Side-chain replacements in a minibinder against a SocA-like Panacea domain protein

The target was the antitoxin SocA-like Panacea domain-containing protein from Prevotella sp. P3-122.

Target sequence: MTMKERANKLQQKKLLFEYFVYLLVEWKREINGHTIPSFTKLRLQKLLFLACTINATIAEKRLMSVFNRFNALPYGPVELDIYEAMNSNSFTHITFKGNDCTFEKQFENCNFDNLDNQLKEWTNEAISELKCRRKDYLYMPVFDLVEITHQWTAWQTAITVAELLGSKSEEMTVENICNSNVKAY

Starting binder sequence: MMTRRERRQYNRFLKYLKKKDRKAYRLFLRMFPDEESLPWAIEFMRDWLSDQPGGTDEAVEAFLSEFDDD

Predicted structure:
């Protein structure tokens, strides 16, 4: 893969993440009677992982055809390219002030027509499925989200390898993530 | 390596977390058991504090105001 092709894929990944955040903002508006926490780097990474995995299989990797660089950290899976983009503020429409996601005032009017319709549909379906599973993903304590992600044997195996090697994190392959036999979202 | 200021913040956070939520405290210590994990622990601590719902207790607000001074 050339450097130009890698840069284009990275820009696509970042825009798809922004579409995912857009859908989370829409979801937040549907929730009444609860104080919704700020969208922090940590919360967004956990929610991204859940959305990436909920409908994915080895035969149809769906969002993990794009979000394919998850590493196991002590606080759960982290997509490394998104992590770097969060820390360098290299997104188009969102910015992180400290750890909090902030939105350009025009974020609600963002044009996502440049995204592949299949990727948008897979994101829509993932959010819809998460809504069906639990009402409280957007406001449960973030420690609970972290513990949910610790159920993946892909995470458990990778974090054990990291500890044995003295490294800070280890790769979770898409294959291992799909094979993890998670019982409860 | 943590600064002296960060070390004080971290120790205050541990004390607060233990009092506030014993389960969360135990998970936090399991995730960050040693000096080498402290940069990740501080990053997580800042995220956790920012993730608390608006209108939370005054201790959270105090921590957040300290981070803005950086």
């Amino acid at each position: 893969m050339t450097m130009k092709e890698r840069a284009n894929k990275l820009q696509q990944k970042k825009l798809l993440f922004e579409y995912f955040v857009y859908l989370l903002v829409e979801w937040k508006r549907e929730i009444n009677g609860h104080t919704i926490p700020s969208f922090t780097k940590l919360r967004l990474q956990k929610l991204l992982f859940l959305a990436c995995t909920i409908n994915a299989t080895i035969a149809e990797k769906r969002l993990m055809s794009v979000f394919n660089r998850f590493n196991a950290l002590p606080y759960g899976p982290v997509e490394l390219d998104i992590y770097e983009a969060m820390n360098s503020n290299s997104f188009t429409h969102i910015t992180f002030k400290g750890n909090d996601c902030t939105f350009e005032k025009q974020f609600e009017n963002c044009n996502f027509d440049n995204l592949d319709n299949q990727l948008k549909e897979w994101t829509n379906e993932a959010i819809s499925e998460l809504k069906c599973r639990r009402k409280d993903y957007l406001y449960m304590p973030v420690f609970d989200l972290v513990e949910i992600t610790h159920q993946w044997t892909a995470w458990q195996t990778a974090i054990t390898v990291a500890e044995l090697l003295g490294s800070k994190s280890e790769e979770m392959t898409v294959e291992n993530i799909c094979n993890s036999n998670v019982k409860a979202y | 390596m943590m600064t002296r200021r960060e070390r004080r913040q971290y120790n205050r956070f541990l004390k607060y977390l233990k009092k506030k939520d014993r389960k969360a405290y135990r998970l936090f210590l399991r995730m960050f058991p040693d000096e080498e994990s402290l940069p990740w622990a501080i990053e997580f601590m800042r995220d956790w504090l920012s993730d608390q719902p608006g209108g939370t207790d005054e201790a959270v607000e105090a921590f957040l105001s300290e981070f803005d001074d950086d």

All structures and binding effects described here were predicted by computation, and none was measured.

The first candidate, D47R in the binder's third helix, was predicted to bind far more weakly than the starting design. Asp47 had hydrogen-bonded to the target's Leu42 backbone and to Asn99, lying against both residues. With arginine, the binder could not be placed reliably, so the long, positive side chain probably did not fit this polar site.

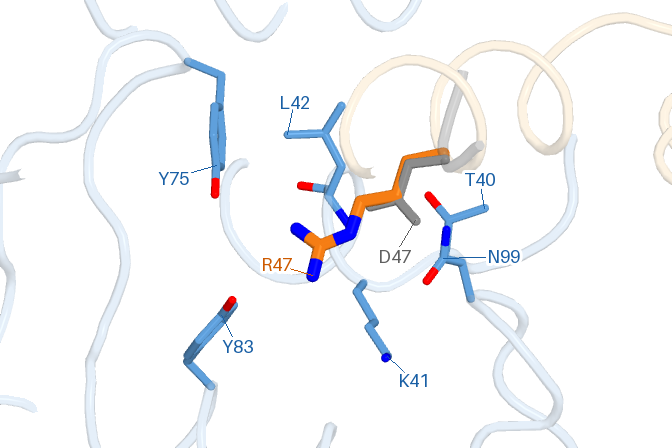
D47R laid onto the earlier pose, with the old side chain in gray, the new one in orange and target residues, including Leu42 and Asn99, in blue. Only one of the repeated predictions is pictured each time, with dashes for its possible hydrogen bonds; a bond that most other predictions lack is treated as absent in the text.

F32W, in the loop after the binder's second helix, scored far below the starting design. Phe32 had rested on target Tyr75, and the replacement left no dependable binding arrangement. The larger indole ring may have been too bulky.

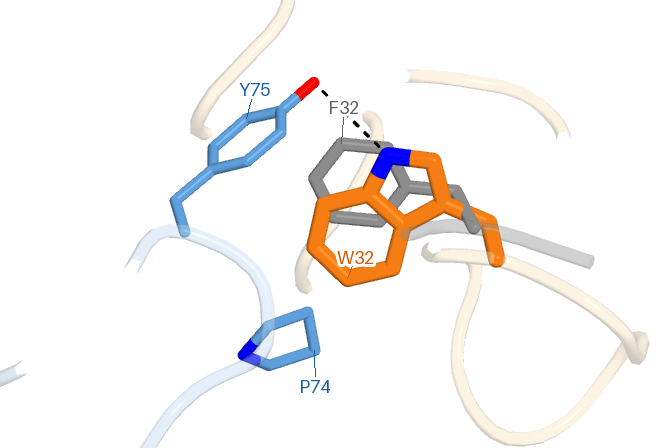
F32W beside target Pro74 and Tyr75.

F32Y, at the same position, was predicted to impair binding severely. Tyrosine added only a hydroxyl to the ring that had met target Tyr75, yet the binder's placement became uncertain. This suggested a site sensitive to extra size or polarity.

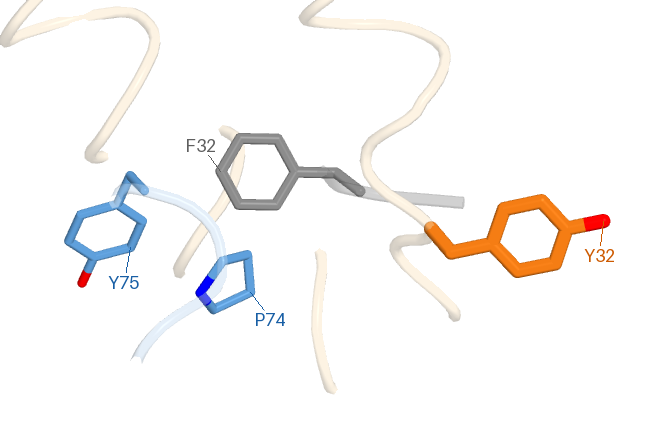
F32Y laid onto the earlier pose, with target Pro74 and Tyr75.

The second-helix replacement M31E was predicted to diminish binding greatly. Met31 had nestled among target Pro74, Tyr75, Phe143 and His150, and no convincing complex emerged with glutamate. Flexible, nonpolar methionine suited these rings, whereas burying a carboxylate among them would presumably have been costly.

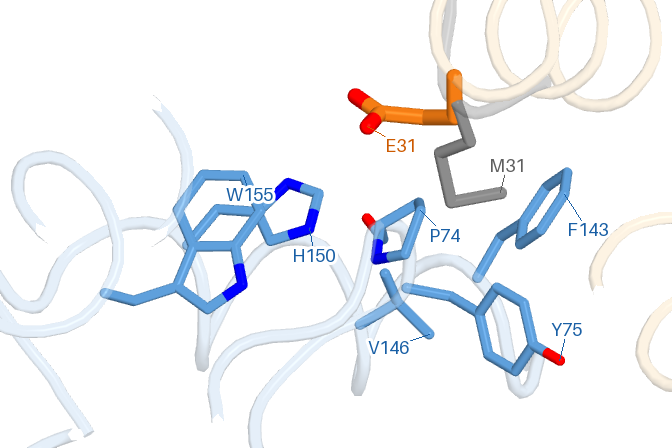
M31E among target Pro74, Tyr75, Phe143 and His150.

A candidate combining A24N and L27R, both in the second helix, was predicted to bind more tightly than the starting design. Binder Asn24 touched target Phe143, as alanine had. Binder Leu27 had lain against target Phe143 and Glu147, while Arg27 formed salt bridges with target Asp144 and Glu147. Binder Arg30 also took over from Lys23 in pairing with Glu147, and binder Glu43 gained a hydrogen bond to target Tyr75. Better charge matching beside the hydrophobic patch was a plausible cause, although neither replacement was tested alone. Both were carried forward in the new running best.

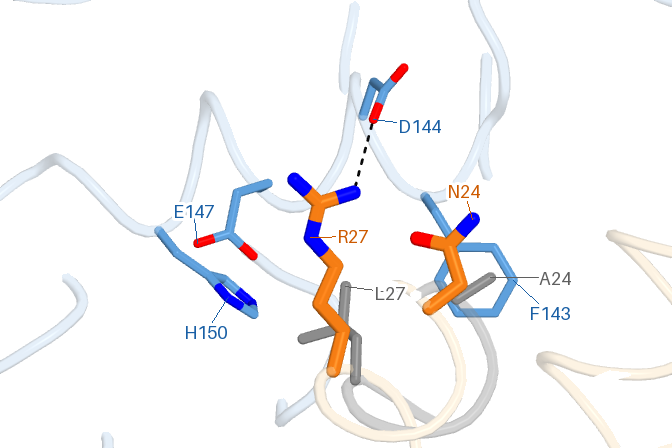
A24N and L27R near target Phe143, Asp144 and Glu147.

With L17V in the first helix, the binder scored far below the running best. Leu17 had reached target Phe143, but valine made no lasting contact with the target. Its shorter, beta-branched side chain probably fell short of the ring and may also have suited the helix less well.

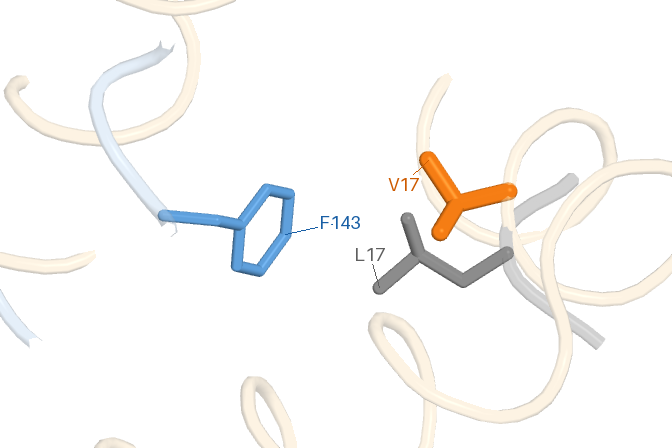
L17V and target Phe143.

Pairing L17W with D47H left predicted binding about the same. Binder Trp17 kept the contact with target Phe143. In the running best, Asp47 had hydrogen-bonded to target Thr40 and the Leu42 backbone; His47 retained the backbone bond and exchanged Thr40 for Asn99. Both side chains appeared to preserve their predecessors' roles, though opposing effects could have cancelled. Neither was kept.

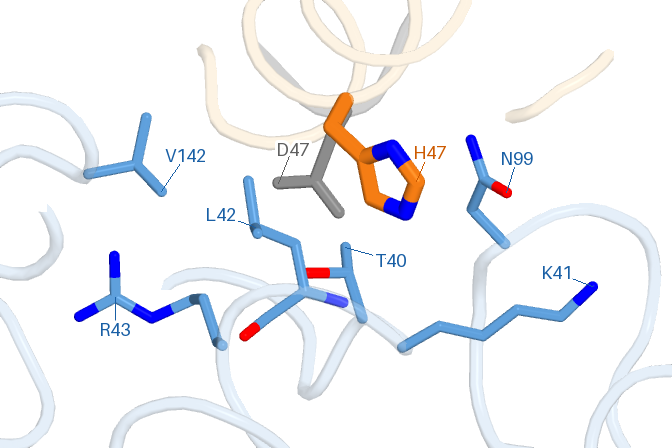
D47H with target Thr40, Leu42 and Asn99.

F44E, in the third helix, was predicted to impair binding greatly. Phe44 had spanned target Leu42, Tyr75 and Phe143. Glutamate still touched Leu42 and hydrogen-bonded to target Thr40, but it lost both aromatic partners. The binder shifted, and its Leu17 and Asn24 also parted from Phe143. The phenyl ring had apparently anchored the hydrophobic center in a way that a polar contact could not.

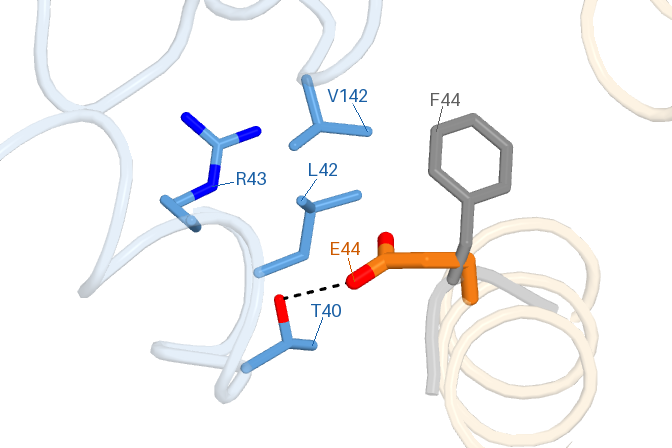
F44E with the old binder laid onto the new pose, near target Thr40 and Leu42.

The candidate carrying F13W in the first helix and S50Y in the third scored about level with the running best. Binder Phe13 had only grazed target Phe143, and tryptophan found no consistent partner. Binder Tyr50 settled against target Asn99 and Asp100, which serine had merely brushed, and binder Asp34 gained a salt bridge to target Lys168. The added contacts brought no net advantage, and the pair was set aside.

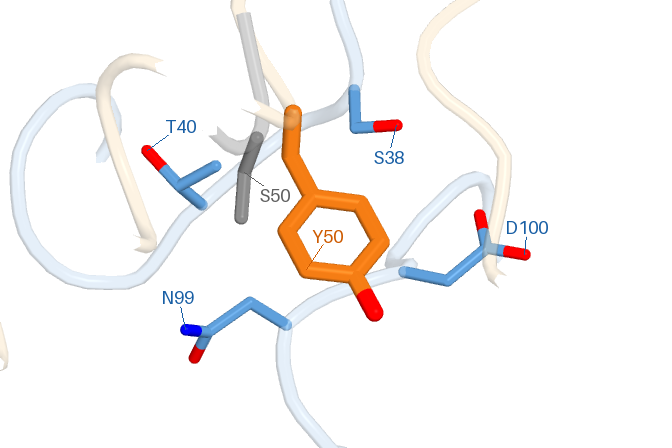
S50Y beside target Asn99 and Asp100.

R30G, in the second helix, made little difference to predicted binding and was not retained. It removed a salt bridge to target Glu147, and binder Leu17 lost touch with target Phe143, while binder Asp47 gained a hydrogen bond to the target's Lys41 backbone. The bridge may have been dispensable because binder Arg27 already engaged Glu147. The tolerated loss at Leu17 suggested that contact with Phe143 did not fully explain the L17V result.

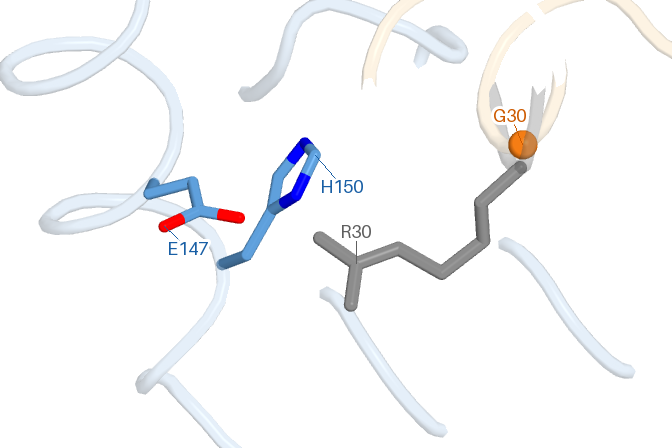
R30G near target Glu147 and His150.

Together, R30K and F32L were predicted to diminish binding sharply. Binder Arg30 had paired with target Glu147, and Phe32 had lain against target Pro74 and Tyr75, but this candidate had no trustworthy pose. Since position 30 had tolerated glycine, loss of the aromatic ring was the likelier cause, though it was not isolated.

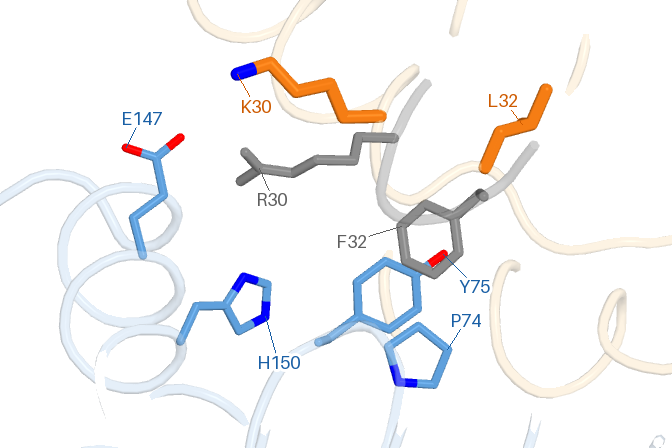
R30K and F32L with target Pro74, Tyr75 and Glu147.

The neighboring third-helix replacements E43W and F44I scored below the running best. Binder Trp43 gave up glutamate's hydrogen bond to target Tyr75, instead bonding to Asn99 and leaning on Lys41, Tyr75 and Tyr83. Binder Ile44 kept phenylalanine's partners. Elsewhere, binder Leu17 and Asn24 lost target Phe143, binder Met31 lost target His150, and binder Asp57 approached the similarly charged target Asp100. Looser packing and repulsion may have outweighed the gains, but neither replacement could be blamed individually.

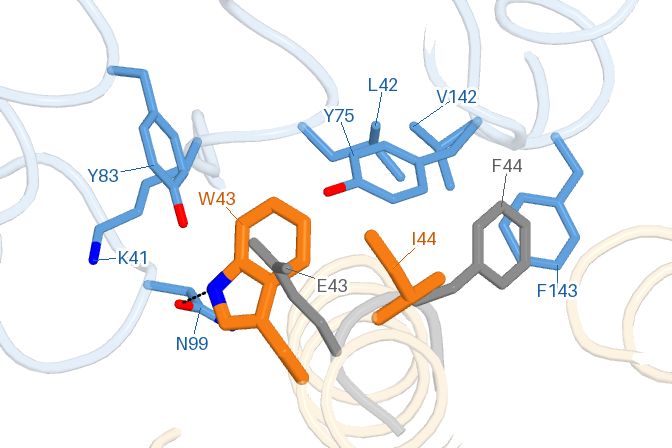
E43W and F44I among target Leu42, Tyr75, Tyr83, Asn99 and Phe143.

F32Y, now made in the running best, was predicted to bind far more weakly. Where phenylalanine had sat against target Pro74 and Tyr75, tyrosine only skimmed Tyr75, and binder Asp57 again drew near target Asp100. The same outcome in two backgrounds strengthened the inference that this site could not accommodate the hydroxyl.

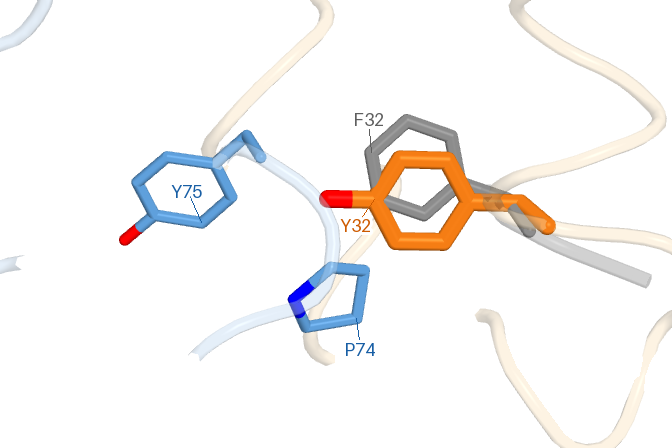
F32Y next to target Pro74 and Tyr75.

Predicted binding was essentially unchanged by F28I in the second helix. Isoleucine met target Phe143 as phenylalanine had, and binder Phe13 also closed onto that ring. Nonpolar bulk seemed sufficient at position 28, even without aromaticity. The running best stayed as it was.

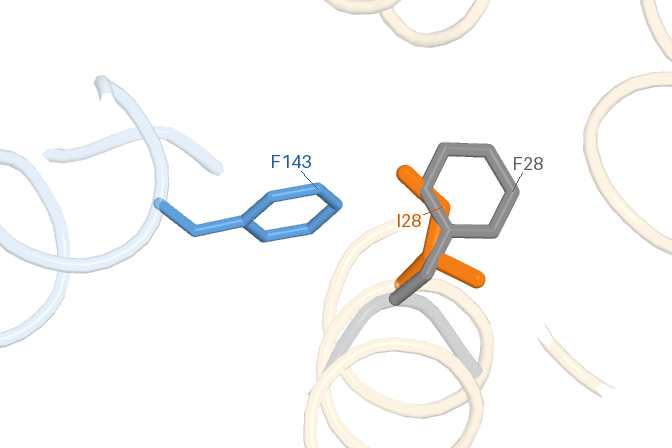
F28I beside target Phe143.

D47Q, in the third helix, was predicted to improve binding and was adopted. Glutamine preserved the hydrogen bond to the target's Leu42 backbone, bonded to Asn99 in place of Thr40, and lay against Lys41, Leu42 and Asn99. Contact with target Val142 passed from binder Trp48 to Asp51. A longer, neutral side chain able to donate and accept hydrogen bonds plausibly fitted better than aspartate. Histidine had made similar bonds without a gain, although alongside L17W, so the bonds alone did not settle the explanation.

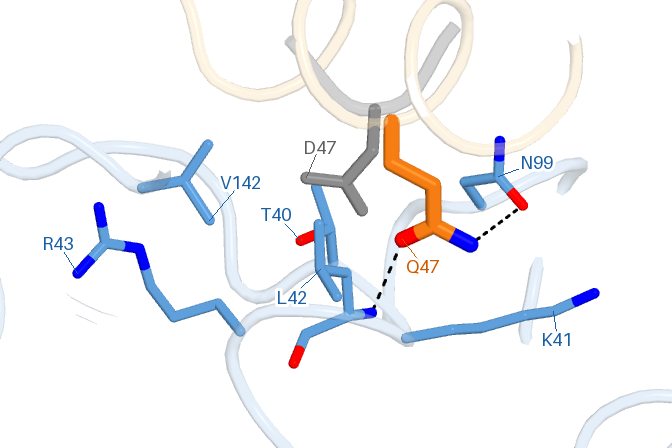
D47Q with target Thr40, Lys41, Leu42 and Asn99.

The best design overall carried A24N, L27R and D47Q. It scored far above the starting design, and its interface was predicted with confidence.

Final binder sequence: MMTRRERRQYNRFLKYLKKKDRKNYRRFLRMFPDEESLPWAIEFMRQWLSDQPGGTDEAVEAFLSEFDDD

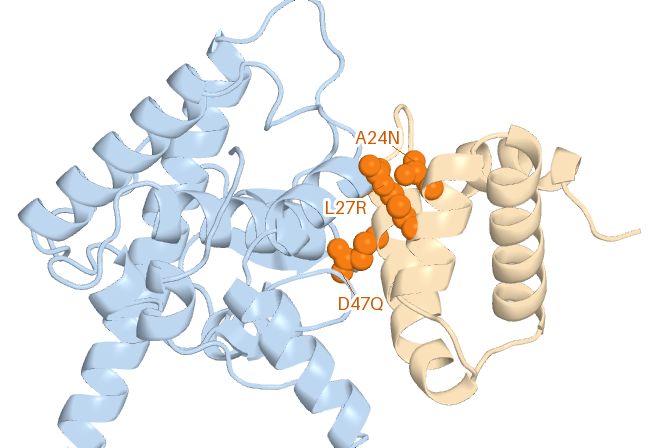
The final complex, with the target in pale blue, the binder in pale orange and the side chains from A24N, L27R and D47Q as orange spheres.

The predictions favored a binder that covered target Phe143 and Tyr75 with nonpolar side chains. Binder Met31 and Phe44 reached both rings, Leu17, Phe28 and Trp48 surrounded Phe143, and Phe32 and Trp40 met Tyr75. Position 28 accepted isoleucine, whereas every candidate lacking Phe32 fared far worse. Around this center, the preferred design placed Arg27, introduced with Asn24, beside target Asp144 and Glu147, set neutral Gln47 against the target's Leu42 backbone and Asn99, and kept Asp51 paired with target Arg43. The predictions argued against glutamate at binder positions 31 and 44, valine at 17, arginine at 47 and the combination of Trp43 with Ile44.